Scientist: This site on a bacterial DUF507 family protein mixes charged side chains with greasy ones, across helices and a loop. How should an antibody Fv meet both?

Target: MRVPKGWISVLAKEIIKGLCEKKLVDLNKPEEEVVRSTDKLILDELMAEDIINKEVREMLSEYDTQIERGNLDYRRLFELTKRKLVRERDIIL

Starting Fv: VH: QVQLQQPGTDLVKPGASVKLSCKASGYISADDYIHWVKQRPGQGLEWIGNINPYSGKINQNEKFKNKATLTVDKSSSTAYMHLSSLTSEDSAVYYCAIYEGDDDYWGQGTTLTVSS VL: DIVMTQSQKFMSTSVGDRVSVTCKASQNILSHLAWYQQKPGQSPKALIYSANDRTSGVPDRFTGSGSGTDFTLTISDVQSEDLTEYFCEQRLLIPFTFGGGTKLEIK

Computed backbone of the complex, before any changes:
Amino acid sequence: MRVPKGWISVLAKEIIKGLCEKKLVDLNKPEEEVVRSTDKLILDELMAEDIINKEVREMLSEYDTQIERGNLDYRRLFELTKRKLVRERDIIL
Amino acid sequence: QVQLQQPGTDLVKPGASVKLSCKASGYISADDYIHWVKQRPGQGLEWIGNINPYSGKINQNEKFKNKATLTVDKSSSTAYMHLSSLTSEDSAVYYCAIYEGDDDYWGQGTTLTVSS
Amino acid sequence: DIVMTQSQKFMSTSVGDRVSVTCKASQNILSHLAWYQQKPGQSPKALIYSANDRTSGVPDRFTGSGSGTDFTLTISDVQSEDLTEYFCEQRLLIPFTFGGGTKLEIK
Repeated sequence: MRVPKGWISVLAKEIIKGLCEKKLVDLNKPEEEVVRSTDKLILDELMAEDIINKEVREMLSEYDTQIERGNLDYRRLFELTKRKLVRERDIIL
Repeated sequence: QVQLQQPGTDLVKPGASVKLSCKASGYISADDYIHWVKQRPGQGLEWIGNINPYSGKINQNEKFKNKATLTVDKSSSTAYMHLSSLTSEDSAVYYCAIYEGDDDYWGQGTTLTVSS
Repeated sequence: DIVMTQSQKFMSTSVGDRVSVTCKASQNILSHLAWYQQKPGQSPKALIYSANDRTSGVPDRFTGSGSGTDFTLTISDVQSEDLTEYFCEQRLLIPFTFGGGTKLEIK
């Protein structure tokens, strides 16, 4: 499930706050700067799936006519194609 | 792990009908289809069609539209293929199969002989 | 319908050799191709799915390659039990279709 973008900043802040409160990390930079970097990292990971999804749709768009005619199982092919791309590119989703 | 059980042989007369069975055991995902495949002696394989055992959705090779009817009985976990108006061209081994990603499961096949 | 062509009906090889079975699709099927092995009197056994992914329990000597229209099953270090028949199948468009088969024989 995709996380709404407005929640990414909240999530990043809670992660950093929790790690500091539990003394699992020591920050050598201001907390605000670390939260912003964490926010960007989470967003980049979430956008990686969107980029792959777009690429799979483009690969399958060659078959739009056959999809409309019911000559292929789009959902199954989408999932198989996506799984293969994720594996080939060593992406963790 | 899925196992697919099919009767080994069936002998029928031309013009008759037959109902071939494929009993599944084990877990089948709601997204998986049971496929039917024909193999005539000394020839290649022909895909007949498939059926989703949960939704009942059917995809079928147009070549077999008036020959084969696919059904499923959820209570017995058994898929059926009804073949009508049998001729010698229908003599073949008929397989059922499930195409999973990293595994395929195939029945042992039913050898159908149509003989006068 | 997509026509799957295996141009070699028979191929001769020896135990220990490397052999390649080819399959050509009449149109682009991306990577939606499977390879099967079938021994006499047995059901087909899937070796490769999605062009180059081995199914569970298939030895590393079986490798699949290709995409689009041209596909290859390569068997390295051929064993005596590998001297049997191989089929390709496209799984992109209904109806799914098989190649005509290639029998590997001892040289």

Colleague: Structures and outcomes here are all computed predictions, not measurements. Numbering runs sequentially along each chain. HC and LC mark the antibody's heavy and light chains, and unmarked residues are the target's. The template is the best design so far.

Scientist: How does LC Ser31→Asp, in CDR-L1, affect the bound state?

Colleague: Its predicted stability is about the same. Asp turns a contact with Lys84 into a salt bridge, but LC Asn28 and LC His32 lose hydrogen bonds, perhaps cancelling the gain.

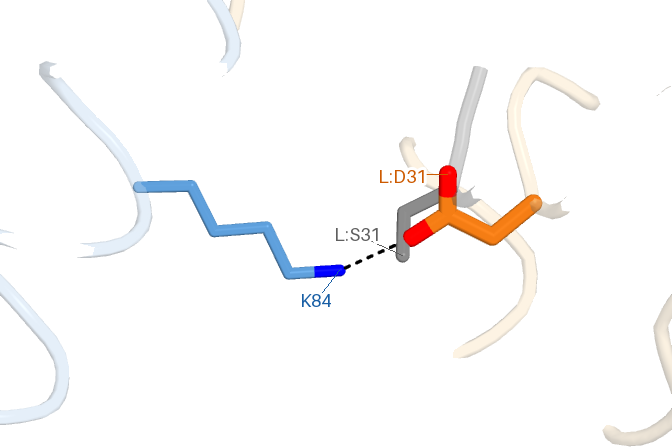
LC Ser31→Asp beside Lys84, with the old side chain gray, the new one orange and target residues blue. Only one of the repeated predictions is pictured each time, with dashes for its possible hydrogen bonds; the description keeps to bonds found in a majority of the models.

Scientist: Suppose I claim LC Ser31→Gly/Leu92→Val binds better than the template.

Colleague: I disagree; it's predicted to be about equal. Gly only grazes Lys84, while Val, in CDR-L3, keeps Leu's contacts with Tyr63 and Leu77.

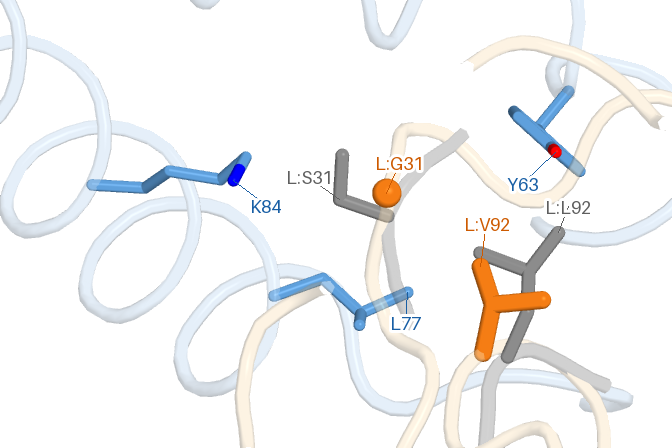
LC Ser31→Gly/Leu92→Val with Tyr63, Leu77 and Lys84.

Scientist: What does the framework swap LC Tyr49→Gly do to the interaction?

Colleague: Nothing notable in the model. The ring only brushes Arg87, so there is apparently little to lose.

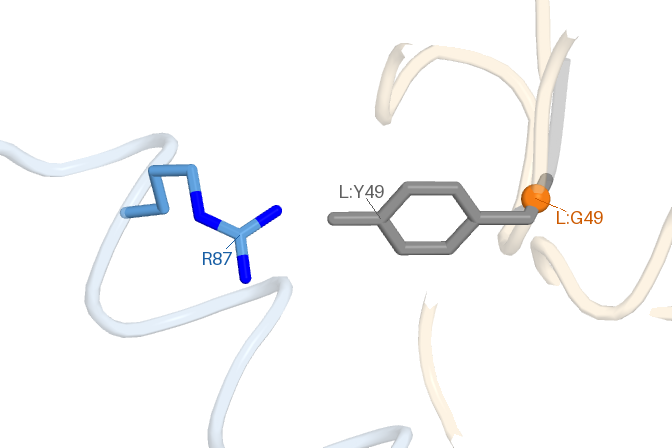
LC Tyr49→Gly near Arg87.

Scientist: Is the LC Ile29→Tyr/Leu92→Gly variant tighter or looser?

Colleague: Looser, by prediction. Ile in CDR-L1 hardly reaches Tyr63, while Leu rests against Tyr63 and Leu77. The variant cannot be placed reliably, so its contacts are uncertain and neither swap can be singled out.

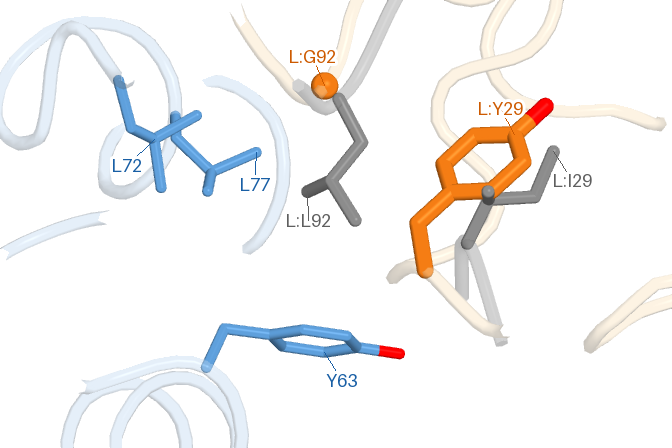
LC Ile29→Tyr/Leu92→Gly with Tyr63, Leu72 and Leu77.

Scientist: Consider LC Tyr49→Glu. Does it raise, lower or preserve binding?

Colleague: It preserves predicted binding. Glu could in principle pair with Arg87, but it makes no lasting target contact.

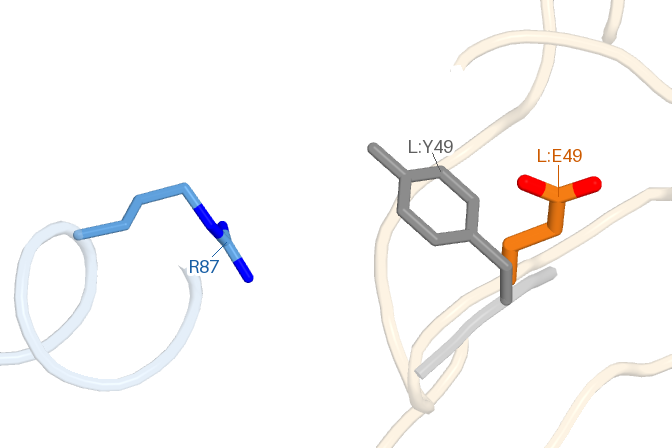
LC Tyr49→Glu near Arg87.

Scientist: What would you expect from LC Ser31→Phe?

Colleague: Expect stronger binding, probably. Ser touches Lys84, and the ring extends that to Met59 and Thr81. Since Asp and Gly change little here, covering nonpolar surface seems to matter more than pairing charges. This becomes the template.

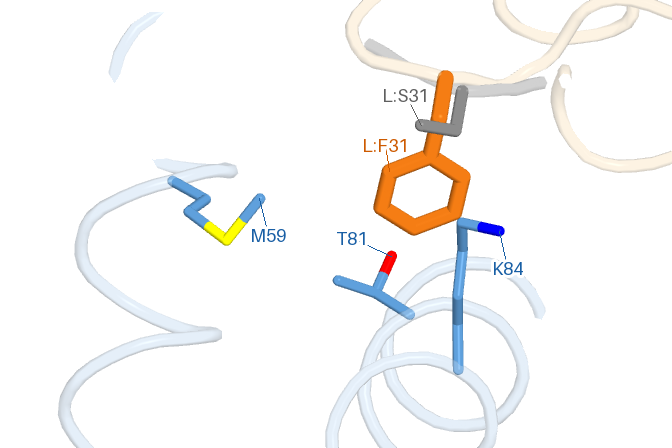
LC Ser31→Phe with Met59, Thr81 and Lys84.

Scientist: How does the bound state respond to HC Glu100→Ile/LC Ser50→Tyr?

Colleague: It is destabilised in the model. In CDR-H3, Ile gives up Glu's salt bridge to Arg76. In CDR-L2, Tyr keeps Ser's contact and backbone hydrogen bond with Lys84 and adds Leu80. Either swap could be responsible.

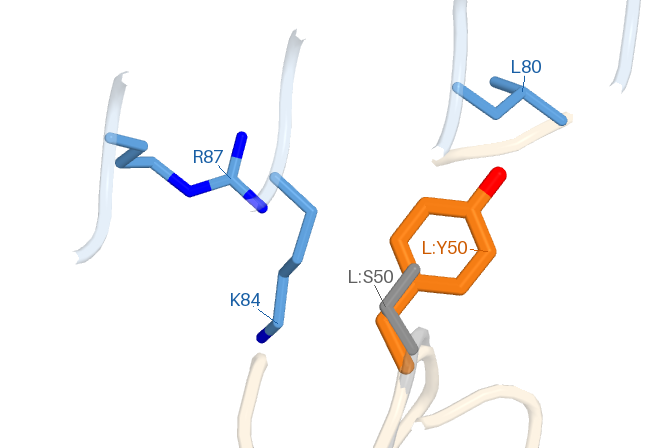
LC Ser50→Tyr with Leu80, Lys84 and Arg87.

Scientist: Say I claim LC Ile94→Tyr, in CDR-L3, beats the template.

Colleague: I agree; it's predicted to bind better. The main-chain hydrogen bond and contact with Asn71 persist, and the ring also reaches Leu72, plausibly covering more of the target's loop. LC Asn28 gains a hydrogen bond to Glu62 too. The template takes this swap.

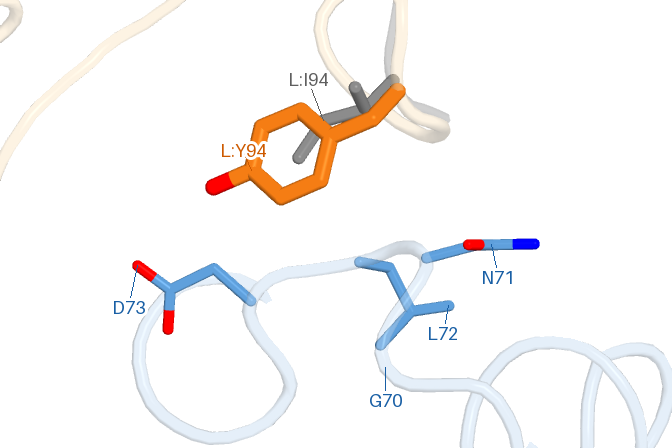
LC Ile94→Tyr with Gly70, Asn71, Leu72 and Asp73.

Scientist: And what does LC Leu92→Val do on its own?

Colleague: The modelled interaction holds. Val still meets Tyr63 and Leu77, so a shorter aliphatic side chain seems sufficient. The template keeps Leu.

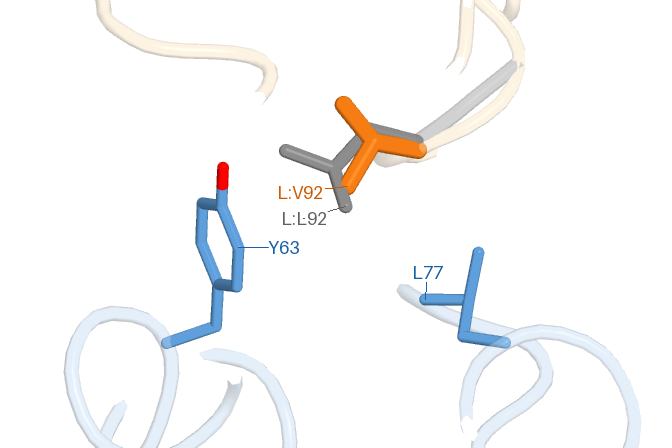
LC Leu92→Val with Tyr63 and Leu77.

Scientist: Tighter or looser with HC Tyr99→Gln/LC Ser50→Tyr?

Colleague: Much looser, as computed. In CDR-H3, Gln skims Arg76 just as Tyr does. LC Tyr50 adds contacts with Leu80 and Lys84, and HC Glu100 gains a salt bridge to Arg76, so the contacts don't explain the drop.

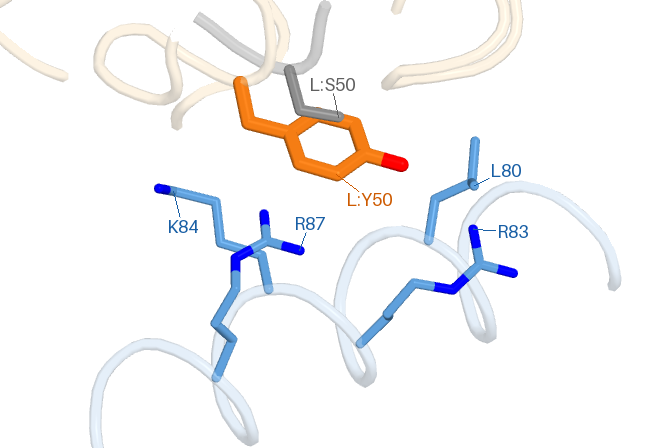
LC Ser50→Tyr with Leu80, Arg83, Lys84 and Arg87.

Scientist: Does LC Leu30→Phe, in CDR-L1, raise, lower or preserve binding?

Colleague: It lowers predicted binding. Phe lies against Tyr63 as Leu does, but the hydrogen bonds from LC Asn28 to Glu62 and LC His32 to Thr81 disappear. The ring may displace its neighbours.

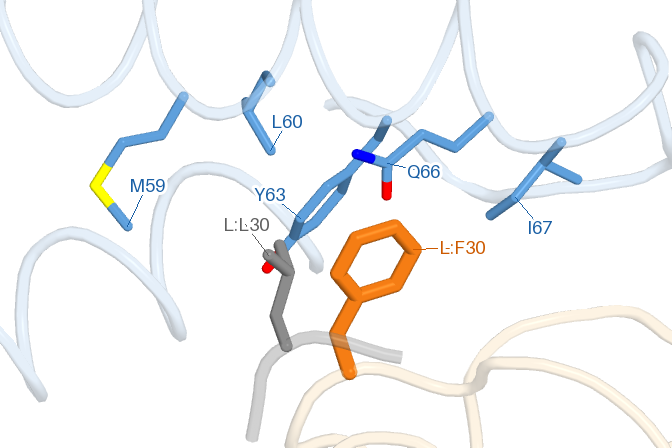
LC Leu30→Phe with Met59, Leu60, Tyr63, Gln66 and Ile67.

Scientist: What should I expect from LC Ser50→Tyr alone?

Colleague: Expect much weaker binding. Tyr keeps the backbone hydrogen bond to Lys84 and leans on Leu80 and Lys84, while new HC salt bridges form with Arg76 and Arg87. Those contacts don't account for the loss. Every variant with this swap fares worse, so I infer that the position has little room for a ring.

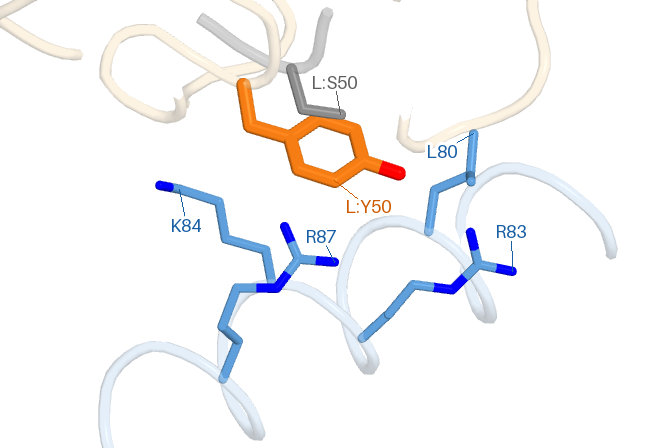
LC Ser50→Tyr with Leu80, Arg83, Lys84 and Arg87.

Scientist: What is the impact of LC Leu92→Trp on the bound state?

Colleague: The model has it greatly destabilised. Trp adds Leu60 and Leu72 to Leu's partners, Tyr63 and Leu77. However, LC Asn28 loses its hydrogen bonds to Glu62 and Tyr63, and LC His32 its bond to Thr81. The indole may wedge CDR-L1 out of position.

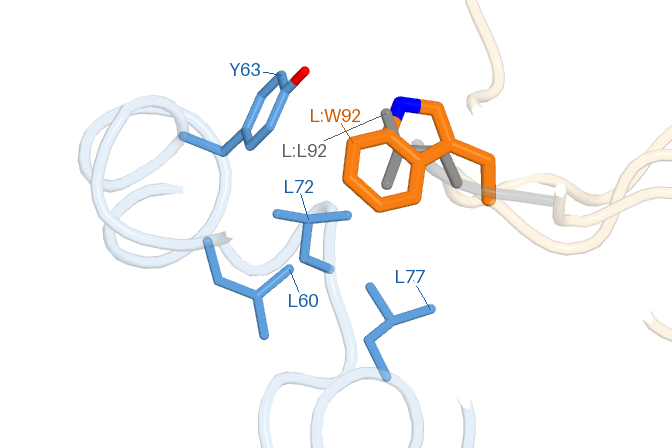
LC Leu92→Trp with Leu60, Tyr63, Leu72 and Leu77.

Scientist: My claim is that HC Gly101→Pro/LC Leu92→Trp improves on the template.

Colleague: I disagree; it's predicted to bind worse, though less severely than with Trp alone. In CDR-H3, Gly scarcely meets Leu80 and Arg83, whereas Pro sits against Glu79. Trp contacts only Tyr63 and Leu77, and the same CDR-L1 hydrogen bonds vanish. Pro appears to soften the damage.

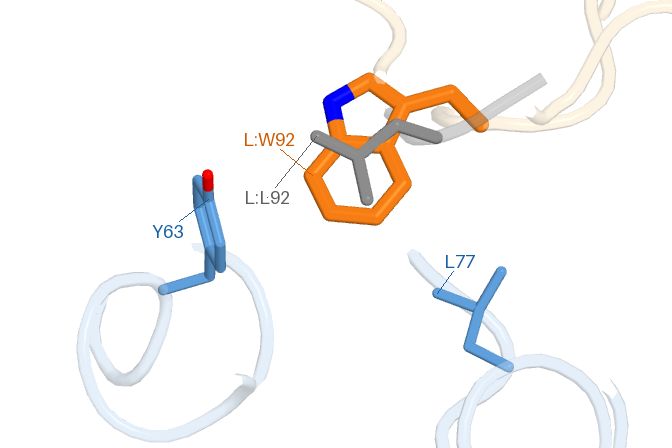
LC Leu92→Trp with Tyr63 and Leu77.

Scientist: What does HC Gly101→Leu/LC His32→Phe do to the interaction?

Colleague: It tightens the modelled interaction. Leu lies along Glu79, Leu80 and Arg83, which Gly largely leaves uncovered. Phe, in CDR-L1, gives up His's hydrogen bond to Thr81, keeps Leu77 and gains Leu60 and Leu80. Both plausibly bury more nonpolar surface, but their shares can't be separated. The pair joins the template.

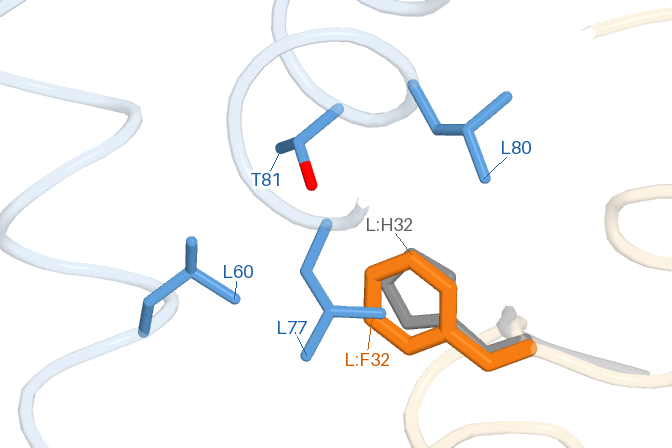
LC His32→Phe with Leu60, Leu77, Leu80 and Thr81.

Scientist: Is LC Phe32→Leu then tighter or looser?

Colleague: Looser, the prediction says. Leu keeps Leu77 but loses Leu60 and Leu80, and LC Asn28's hydrogen bonds go too. Spanning this patch seems to take a ring's breadth as well as greasiness.

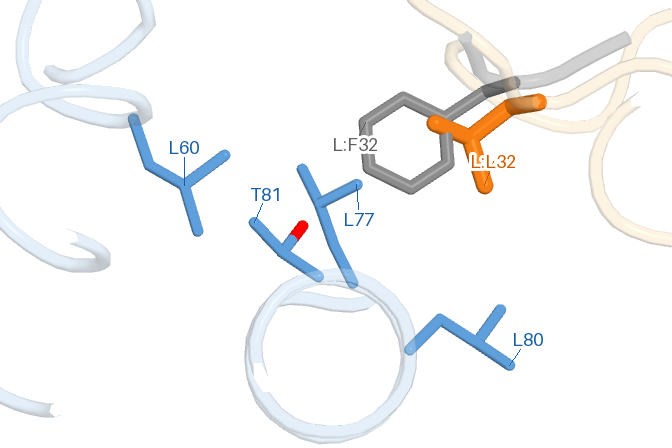
LC Phe32→Leu with Leu60, Leu77, Leu80 and Thr81.

Scientist: Consider LC Tyr94→Thr. Is binding raised, lowered or preserved?

Colleague: Lowered, in the model. Thr still hydrogen-bonds to Asn71 but loses Leu72, and LC Asn28 lets go of Glu62. That mirrors the earlier change from Ile, suggesting that Tyr's reach matters.

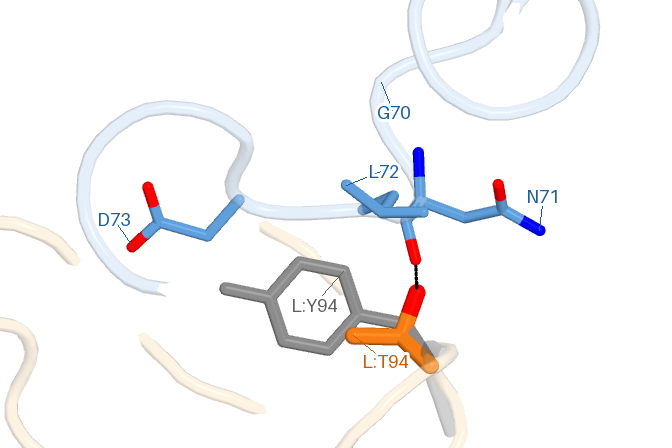
LC Tyr94→Thr with Gly70, Asn71, Leu72 and Asp73.

Scientist: Which design is best overall?

Colleague: The one carrying HC Gly101→Leu/LC Ser31→Phe/LC His32→Phe/LC Ile94→Tyr. It is predicted to bind far better than the starting Fv, with a confidently modelled interface.

Final Fv: VH: QVQLQQPGTDLVKPGASVKLSCKASGYISADDYIHWVKQRPGQGLEWIGNINPYSGKINQNEKFKNKATLTVDKSSSTAYMHLSSLTSEDSAVYYCAIYELDDDYWGQGTTLTVSS VL: DIVMTQSQKFMSTSVGDRVSVTCKASQNILFFLAWYQQKPGQSPKALIYSANDRTSGVPDRFTGSGSGTDFTLTISDVQSEDLTEYFCEQRLLYPFTFGGGTKLEIK

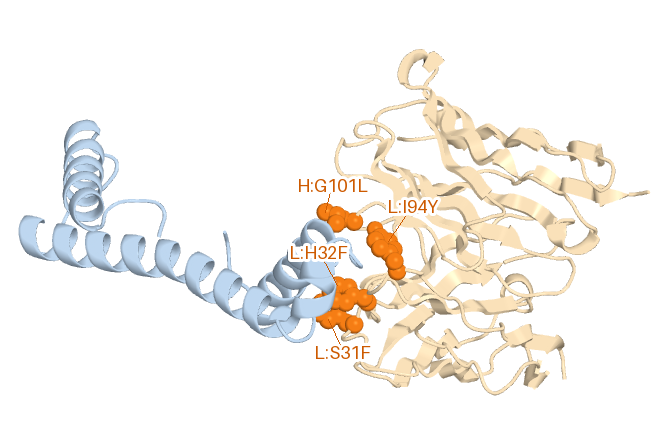
The final complex, with the target pale blue, the binder pale orange and side chains that differ from the start as orange spheres.

Scientist: So what does this target want from a binder?

Colleague: The predictions favor nonpolar coverage edged with polar contacts. That means Phe at LC 31 over Leu80, Thr81 and Lys84, Phe at LC 32 across Leu60, Leu77 and Leu80, and Tyr at LC 94 against Asn71 and Leu72. Leu at HC 101 lies along the helix, though it is only assessed together with LC Phe32.

Around these, the best model keeps LC Asn28 hydrogen-bonded to Glu62 and Tyr63, LC Ser50 and LC Asn52 hydrogen-bonded to Lys84, and LC Asp53 paired with Lys84 and Arg87. Acidic swaps at LC 31 and LC 49 bring no predicted gain.

Rings pay only in particular places. The predictions favor Leu at LC 30, Ser at LC 50 and Leu or Val at LC 92. They argue against Phe, Tyr and Trp at those respective positions, and against shrinking LC Phe32 or LC Tyr94.